Changing a minibinder against a Streptomyces DUF2742 protein

The target is a DUF2742 domain-containing protein from Streptomyces, or possibly one domain of it.

Target sequence: MASVAPSGVTPGDITGLWASNQVTSLLDGVDGTVPEYGSLEWVQLPPGDPRKVAAVIAAAEEFRRYVLEETWMDELHRRDPEAWHAELAANSYAPQNGTGT

Starting binder: SRSRELARQFREMIRLIRESLGSDDLEYYVSAFEDLADIVEDSDDPELMELVRAYVEEFEEFLRR

A model of the two together, with the target as the first chain:
């Protein structure tokens, strides 16, 4: 077992890397882009196309991250409002300039 | 089979998550999980089975909350 990653890496992040490896394995030797799950392009893929499966895994990963992150934030707000405010401020300033801290 | 039993467990977990969250905005994502359950049931791919097991474990911990 490799050493545990530094702080900021969750068990869900490790699962996400594993999912990415599975997608890479499915797409080995496959040309073309992976269409968005549920798009018309995705629906039109033949039933045996590995890109069809890869898109499903990608969508499942979006949901896993959404569910785990959103519900964790709600729990954090309930248990530790100061930490919740700090987390929101960090997220707000990471992608753009903001006001306040 | 192992893949069929795993798919049944995953679908049960999907059902519980859907009931817990109750948002119509999540049906797109729940649909992706249901398609993944069908894929693992039909494929017997051990690597896909391990991924689905990881999902089941993470969401079981989430649901215990």
């Amino acid at each position: 077992m490799a050493s545990v990653a530094p702080s900021g890496v969750t068990p869900g992040d490790i699962t996400g890397l594993w999912a990415s490896n599975q997608v890479t394995s499915l797409l080995d030797g496959v040309d073309g882009t992976v269409p968005e799950y549920g798009s018309l392009e995705w629906v039109q893929l033949p039933p045996g196309d590995p890109r069809k499966v890869a898109a499903v895994i990608a969508a499942a990963e979006e949901f896993r991250r959404y569910v785990l992150e959103e519900t964790w934030m709600d729990e954090l707000h309930r248990r530790d409002p100061e930490a919740w405010h700090a987390e929101l401020a960090a997220n707000s300033y990471a992608p753009q300039n903001g006001t306040g801290t | 089979s192992r893949s069929r039993e795993l798919a049944r467990q995953f679908r049960e977990m999907i059902r519980l998550i859907r009931e817990s969250l109750g948002s119509d905005d999540l049906e797109y994502y729940v649909s992706a999980f249901e398609d993944l359950a069908d894929i693992v049931e039909d494929s017997d791919d051990p690597e896909l089975m391990e991924l689905v097991r990881a999902y089941v474990e993470e969401f079981e911990e989430f649901l215990r909350r």

Every structure here is computed, and every effect on binding is a model's prediction rather than a measurement.

In the V30L/F33Y/A54M mutant, predicted recognition of the target improves over the starting design. On the binder's second helix, L30 still rests on target F63 and Y33 on target A60 and F63. On the third helix, A54 reached only target T15, while the longer M54 also reaches I14 and W18. Fuller hydrophobic packing may help, but the pose shifts and the replacements arrive together, so none can take the credit. This mutant becomes the parent, the design on which further changes are made.

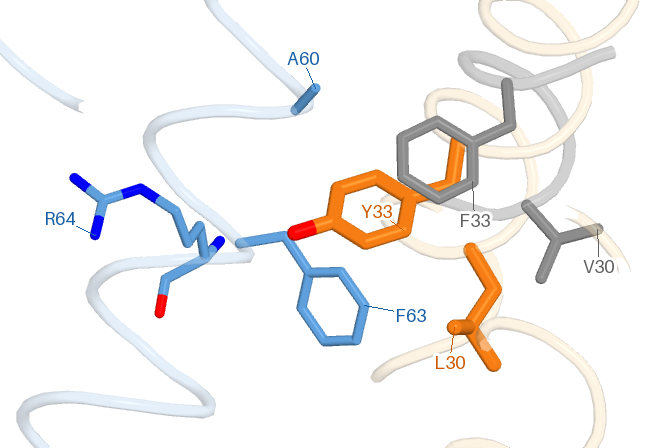
F33Y and V30L near target A60, F63 and R64, with old side chains in gray, new ones in orange and target residues in blue. In every panel, a dashed line is a polar contact in that particular model; some don't hold up in repeat predictions, and the text doesn't count them.

With S31G/E58H, binding holds steady, per the model. G31 keeps the backbone hydrogen bond to target Y37 but loses serine's packing there. H58 gives up glutamate's salt bridge to target R64, keeps the hydrogen bond to T15 and packs against P11, T15 and R64. The gains and losses may cancel, and the parent stays.

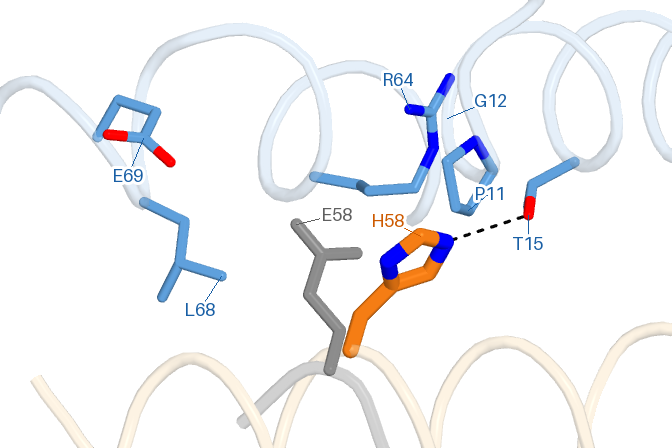
E58H with target P11, T15, R64 and E69.

L51Q is predicted to be a much worse binder. In the parent, L51 on the third helix sits against target W18, A19 and I57. The model cannot place the mutant with confidence, so there are no new contacts to inspect. The likely problem is a polar amide in a greasy patch that offers it little hydrogen bonding.

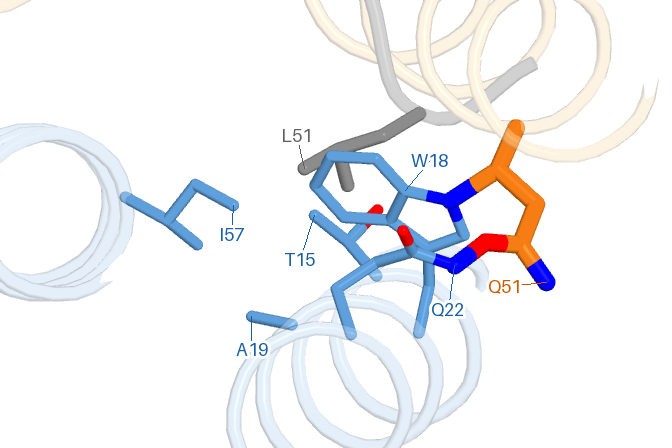
L51Q with target W18, A19 and I57.

The E47T/L51F/R64G mutant is dropped, with far weaker predicted binding. T47 still touches target W18 but loses glutamate's backbone hydrogen bond to it and the contacts with Q22. F51 meets the same target residues as leucine, though the pose shifts, perhaps to accommodate the ring. Binder position 64 has no steady contact either way, but glycine could loosen the end of the helix. Any of these could contribute.

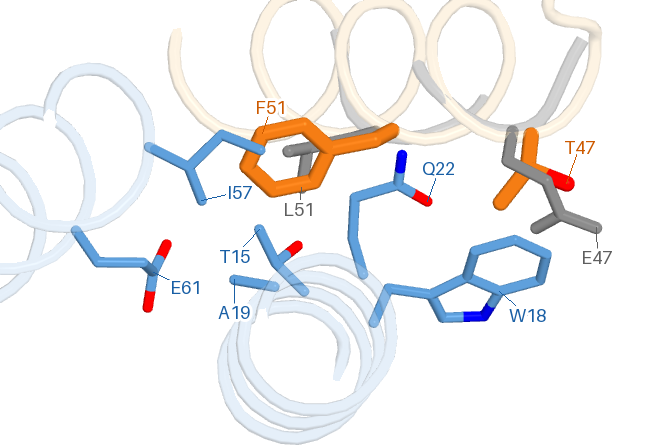
L51F and E47T with target W18, A19, Q22 and I57.

In R4E/E61A/F62W, predicted recognition is far poorer than in the parent. Binder positions 4 and 61 make no steady contact before or after. Binder F62 lay against target W72 and M73, whereas W62 lands on N21 in a shifted pose. Binder D35 also loses its packing on target Y37, and binder Y55 its packing on target E61. The contacts don't reveal which replacement drives this.

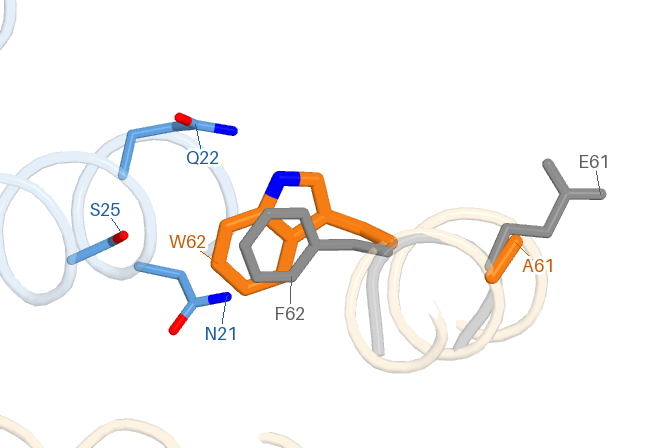
F62W and E61A near target N21, Q22 and S25, with the old binder laid onto the new pose.

With Y33K/E61D, modelled binding drops sharply, and no reliable pose emerges. Binder Y33 had covered target A60 and F63, a nonpolar surface where lysine's charge would be costly to bury. That makes Y33K the natural suspect, although aspartate at the noncontacting position 61 is also a poorer helix former than glutamate. The parent is kept.

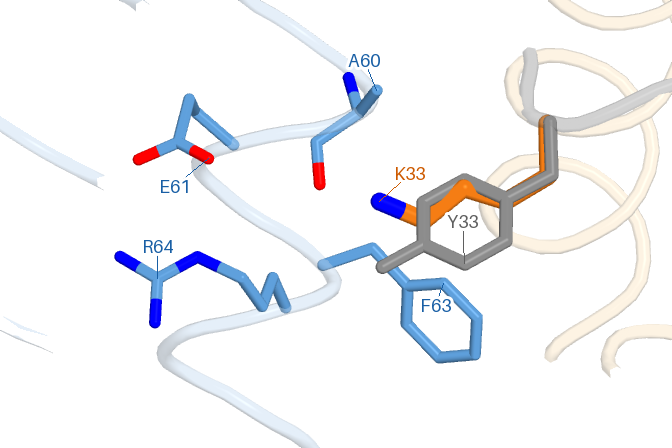
Y33K near target A60 and F63, with the mutant laid onto the parent's pose.

L51F/F62Q/R65L also comes out as a much weaker binder in the prediction. F51 keeps target A19 and I57 but loses W18. Q62 trades target W72 and M73 for L68, and L65 loses arginine's faint contact with target E87 and N91. Both mutants carrying F51 shift and fare badly, which suggests that the ring fits less well than leucine, though neither tests it alone.

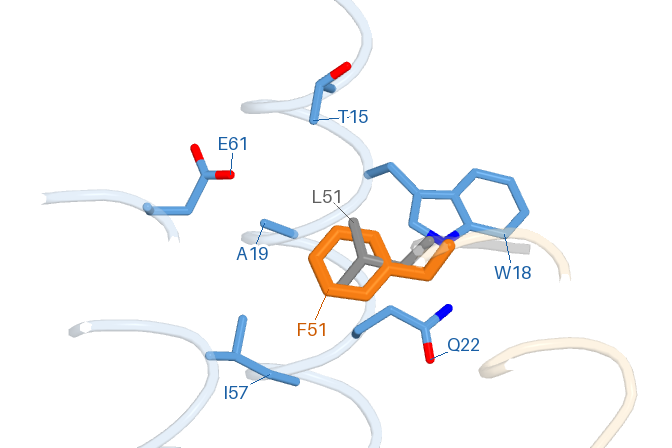
L51F with target W18, A19 and I57.

The E47G mutant is a keeper, predicted to bind the target better. Binder E47, on the third helix, packed on target W18 and Q22 and hydrogen bonded to Q22. Glycine retains only the backbone hydrogen bond to W18, and as the pose shifts, binder L48 comes to rest on Q22. Removing the side chain may let the helix settle more comfortably, so a contact is not always worth preserving. This is the new parent.

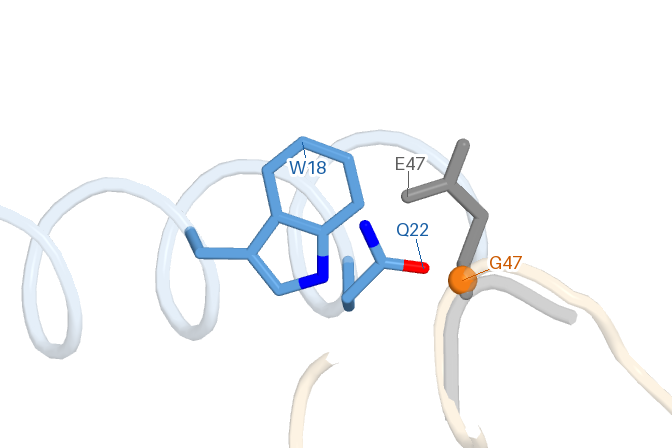
E47G with target W18 and Q22.

In I17L/Y29H, predicted recognition is poorer than in the parent. On the first helix, I17 packed on target F63, while L17 only grazes V67. H29 keeps target F63 and adds Y66, but loses tyrosine's packing and hydrogen bond with target E62. Binder Y28 also loses its hydrogen bond to the backbone of target Y37. Either replacement could be responsible, and neither is kept.

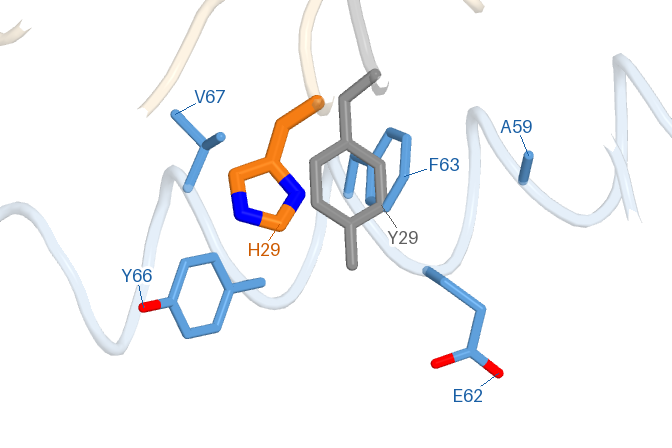
Y29H with target E62, F63 and Y66.

With Y33M/G47E/M54L, the model shows binding about level. M33 covers target A60 and F63 as tyrosine did, and L54 covers T15 and W18 as methionine did. The restored E47 packs on target W18, while the backbone hydrogen bond there and binder L48's contact with Q22 disappear. Positions 33 and 54 seem to accept other sizeable hydrophobic residues, though opposing effects could be hidden in the mix. The parent stands.

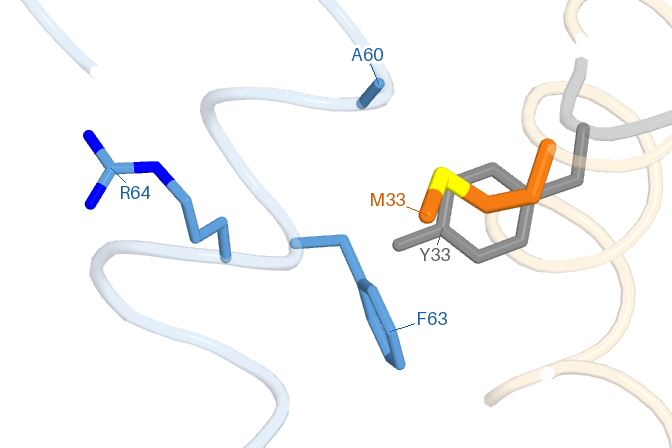
Y33M with target A60, F63 and R64.

A32E is expected to be a far worse binder. A32, on the second helix, nestles against target Y37 and A59 and hydrogen bonds to Y37 through its backbone. The mutant has no dependable pose. A space this close probably suits a methyl group and cannot take a long, charged side chain.

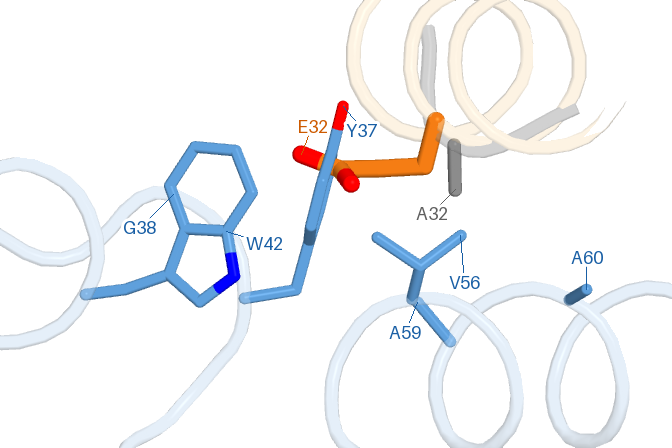
A32E near target Y37, V56 and A59, with the mutant laid onto the parent's pose.

The F62W mutant brings no predicted gain or loss. Near the binder's C-terminus, F62 only brushed target L68 and W72, and the larger W62 lies on M73 and H77 instead. The new packing apparently adds little, so the parent is unchanged.

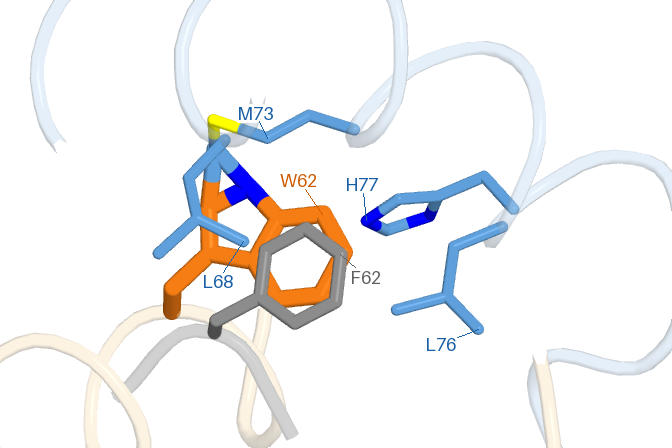
F62W near target L68, M73 and H77, with the old binder laid onto the new pose.

In E58H, predicted recognition is about equal to the parent's. Histidine again keeps the hydrogen bond to target T15 and loses the salt bridge to target R64, while packing on P11 and T15. Tested alone, the replacement suggests that the salt bridge is dispensable when other contacts stand in for it. E58 stays.

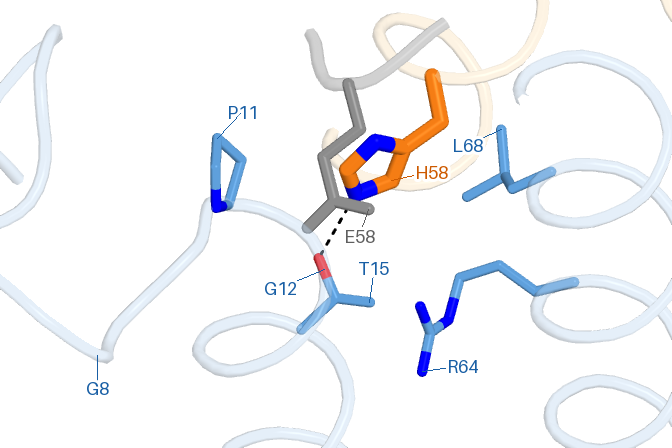
E58H with target P11, T15 and R64.

With E50T/E61Q/R65Y, binding falls, per the model. T50 touches target W18 as glutamate did, and binder position 61 remains without a steady partner. The terminal R65 had packed on target W72 and made a backbone hydrogen bond with R79, and Y65 holds neither. That loss may matter, as may threonine's weaker preference for a helix, but the effects can't be separated. The parent is retained.

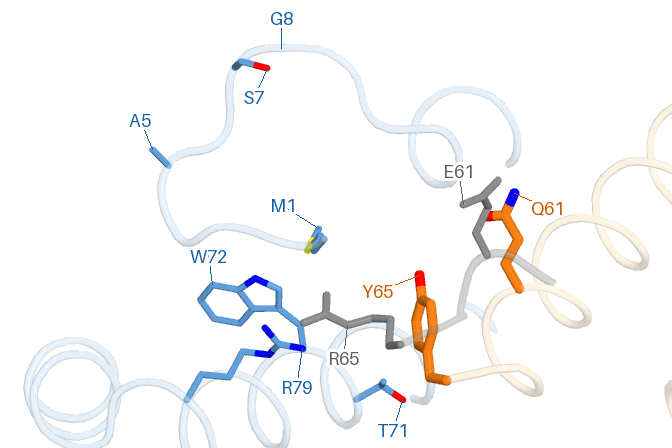
R65Y and E61Q with target T71, W72 and R79.

E50Q is probably a neutral change, going by the prediction. Glutamine packs on target W18 just as glutamate does, and binder M54 picks up target I14. The charge at position 50 seems unimportant, and the replacement is not carried forward.

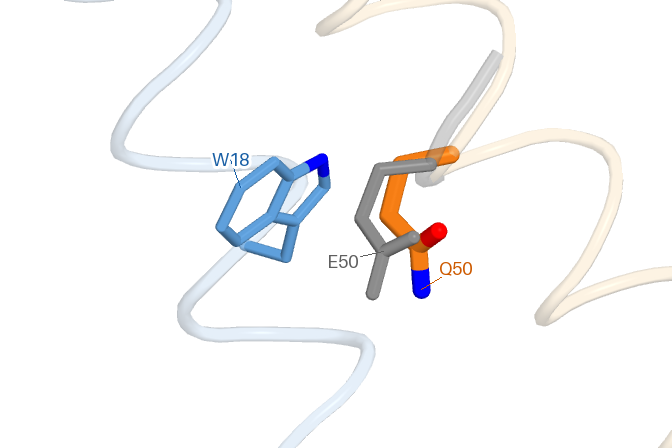
E50Q with target W18.

The F59G/F62W mutant is kept, with stronger predicted binding. Binder position 59 has no steady contact as either residue. Where F62 only brushed target L68 and W72, W62 now packs on both and hydrogen bonds to the backbone of L68. Binder R65 gains a salt bridge to target E69, while binder I17 and L26 leave target F63. F62W alone was neutral on this parent, so the gain appears to need F59G. Removing that ring may give the helix end room or flexibility to seat the tryptophan, though F59G is never tested alone.

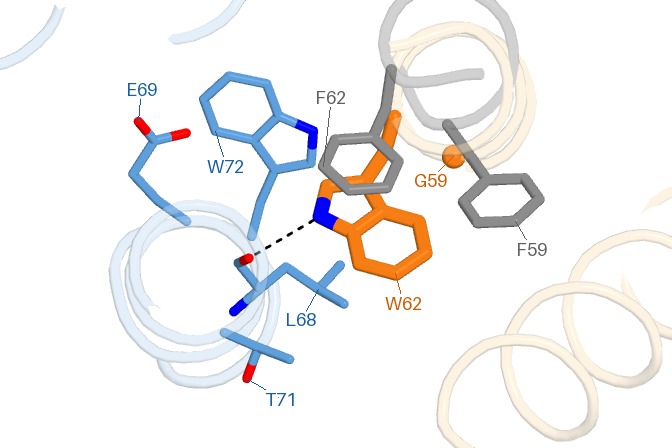
F62W and F59G with target L68, E69 and W72.

This mutant, V30L/F33Y/E47G/A54M/F59G/F62W relative to the start, is the best overall. It has a confidently modelled interface and is predicted to bind far better than the starting design.

Final binder: SRSRELARQFREMIRLIRESLGSDDLEYYLSAYEDLADIVEDSDDPGLMELVRMYVEEGEEWLRR

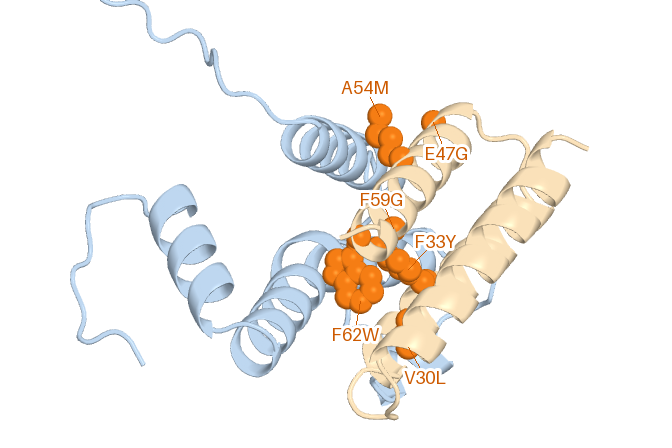
The final complex, with the target in pale blue, the binder in pale orange and side chains that differ from the start as orange spheres.

The predictions favor a binder that lays two helices across a largely hydrophobic surface. On the second helix, that means a small residue at 32 against target Y37 and A59, and sizeable hydrophobic residues at 30 and 33 over target F63. Binder Y28 and D35 hydrogen bond with target Y37, binder Y29 with target E62, and binder L36 and I39 cover target V56, though these are not tested individually.

On the third helix, the model prefers glycine at 47, leucine at 51 against target W18, A19 and I57, and methionine or leucine at 54. Binder Y55, never varied, spans target T15, A60, E61 and R64. Position 58 can hydrogen bond to target T15 as glutamate or histidine, and position 50 takes glutamate or glutamine. Tryptophan at 62 is favored when paired with glycine at 59, with R65 reaching target E69 and W72.

The clearest things to avoid, by these predictions, are a large charged residue at 32 and a polar one at 51. Lysine at 33 and phenylalanine at 51 also look risky, though they appear only alongside other replacements.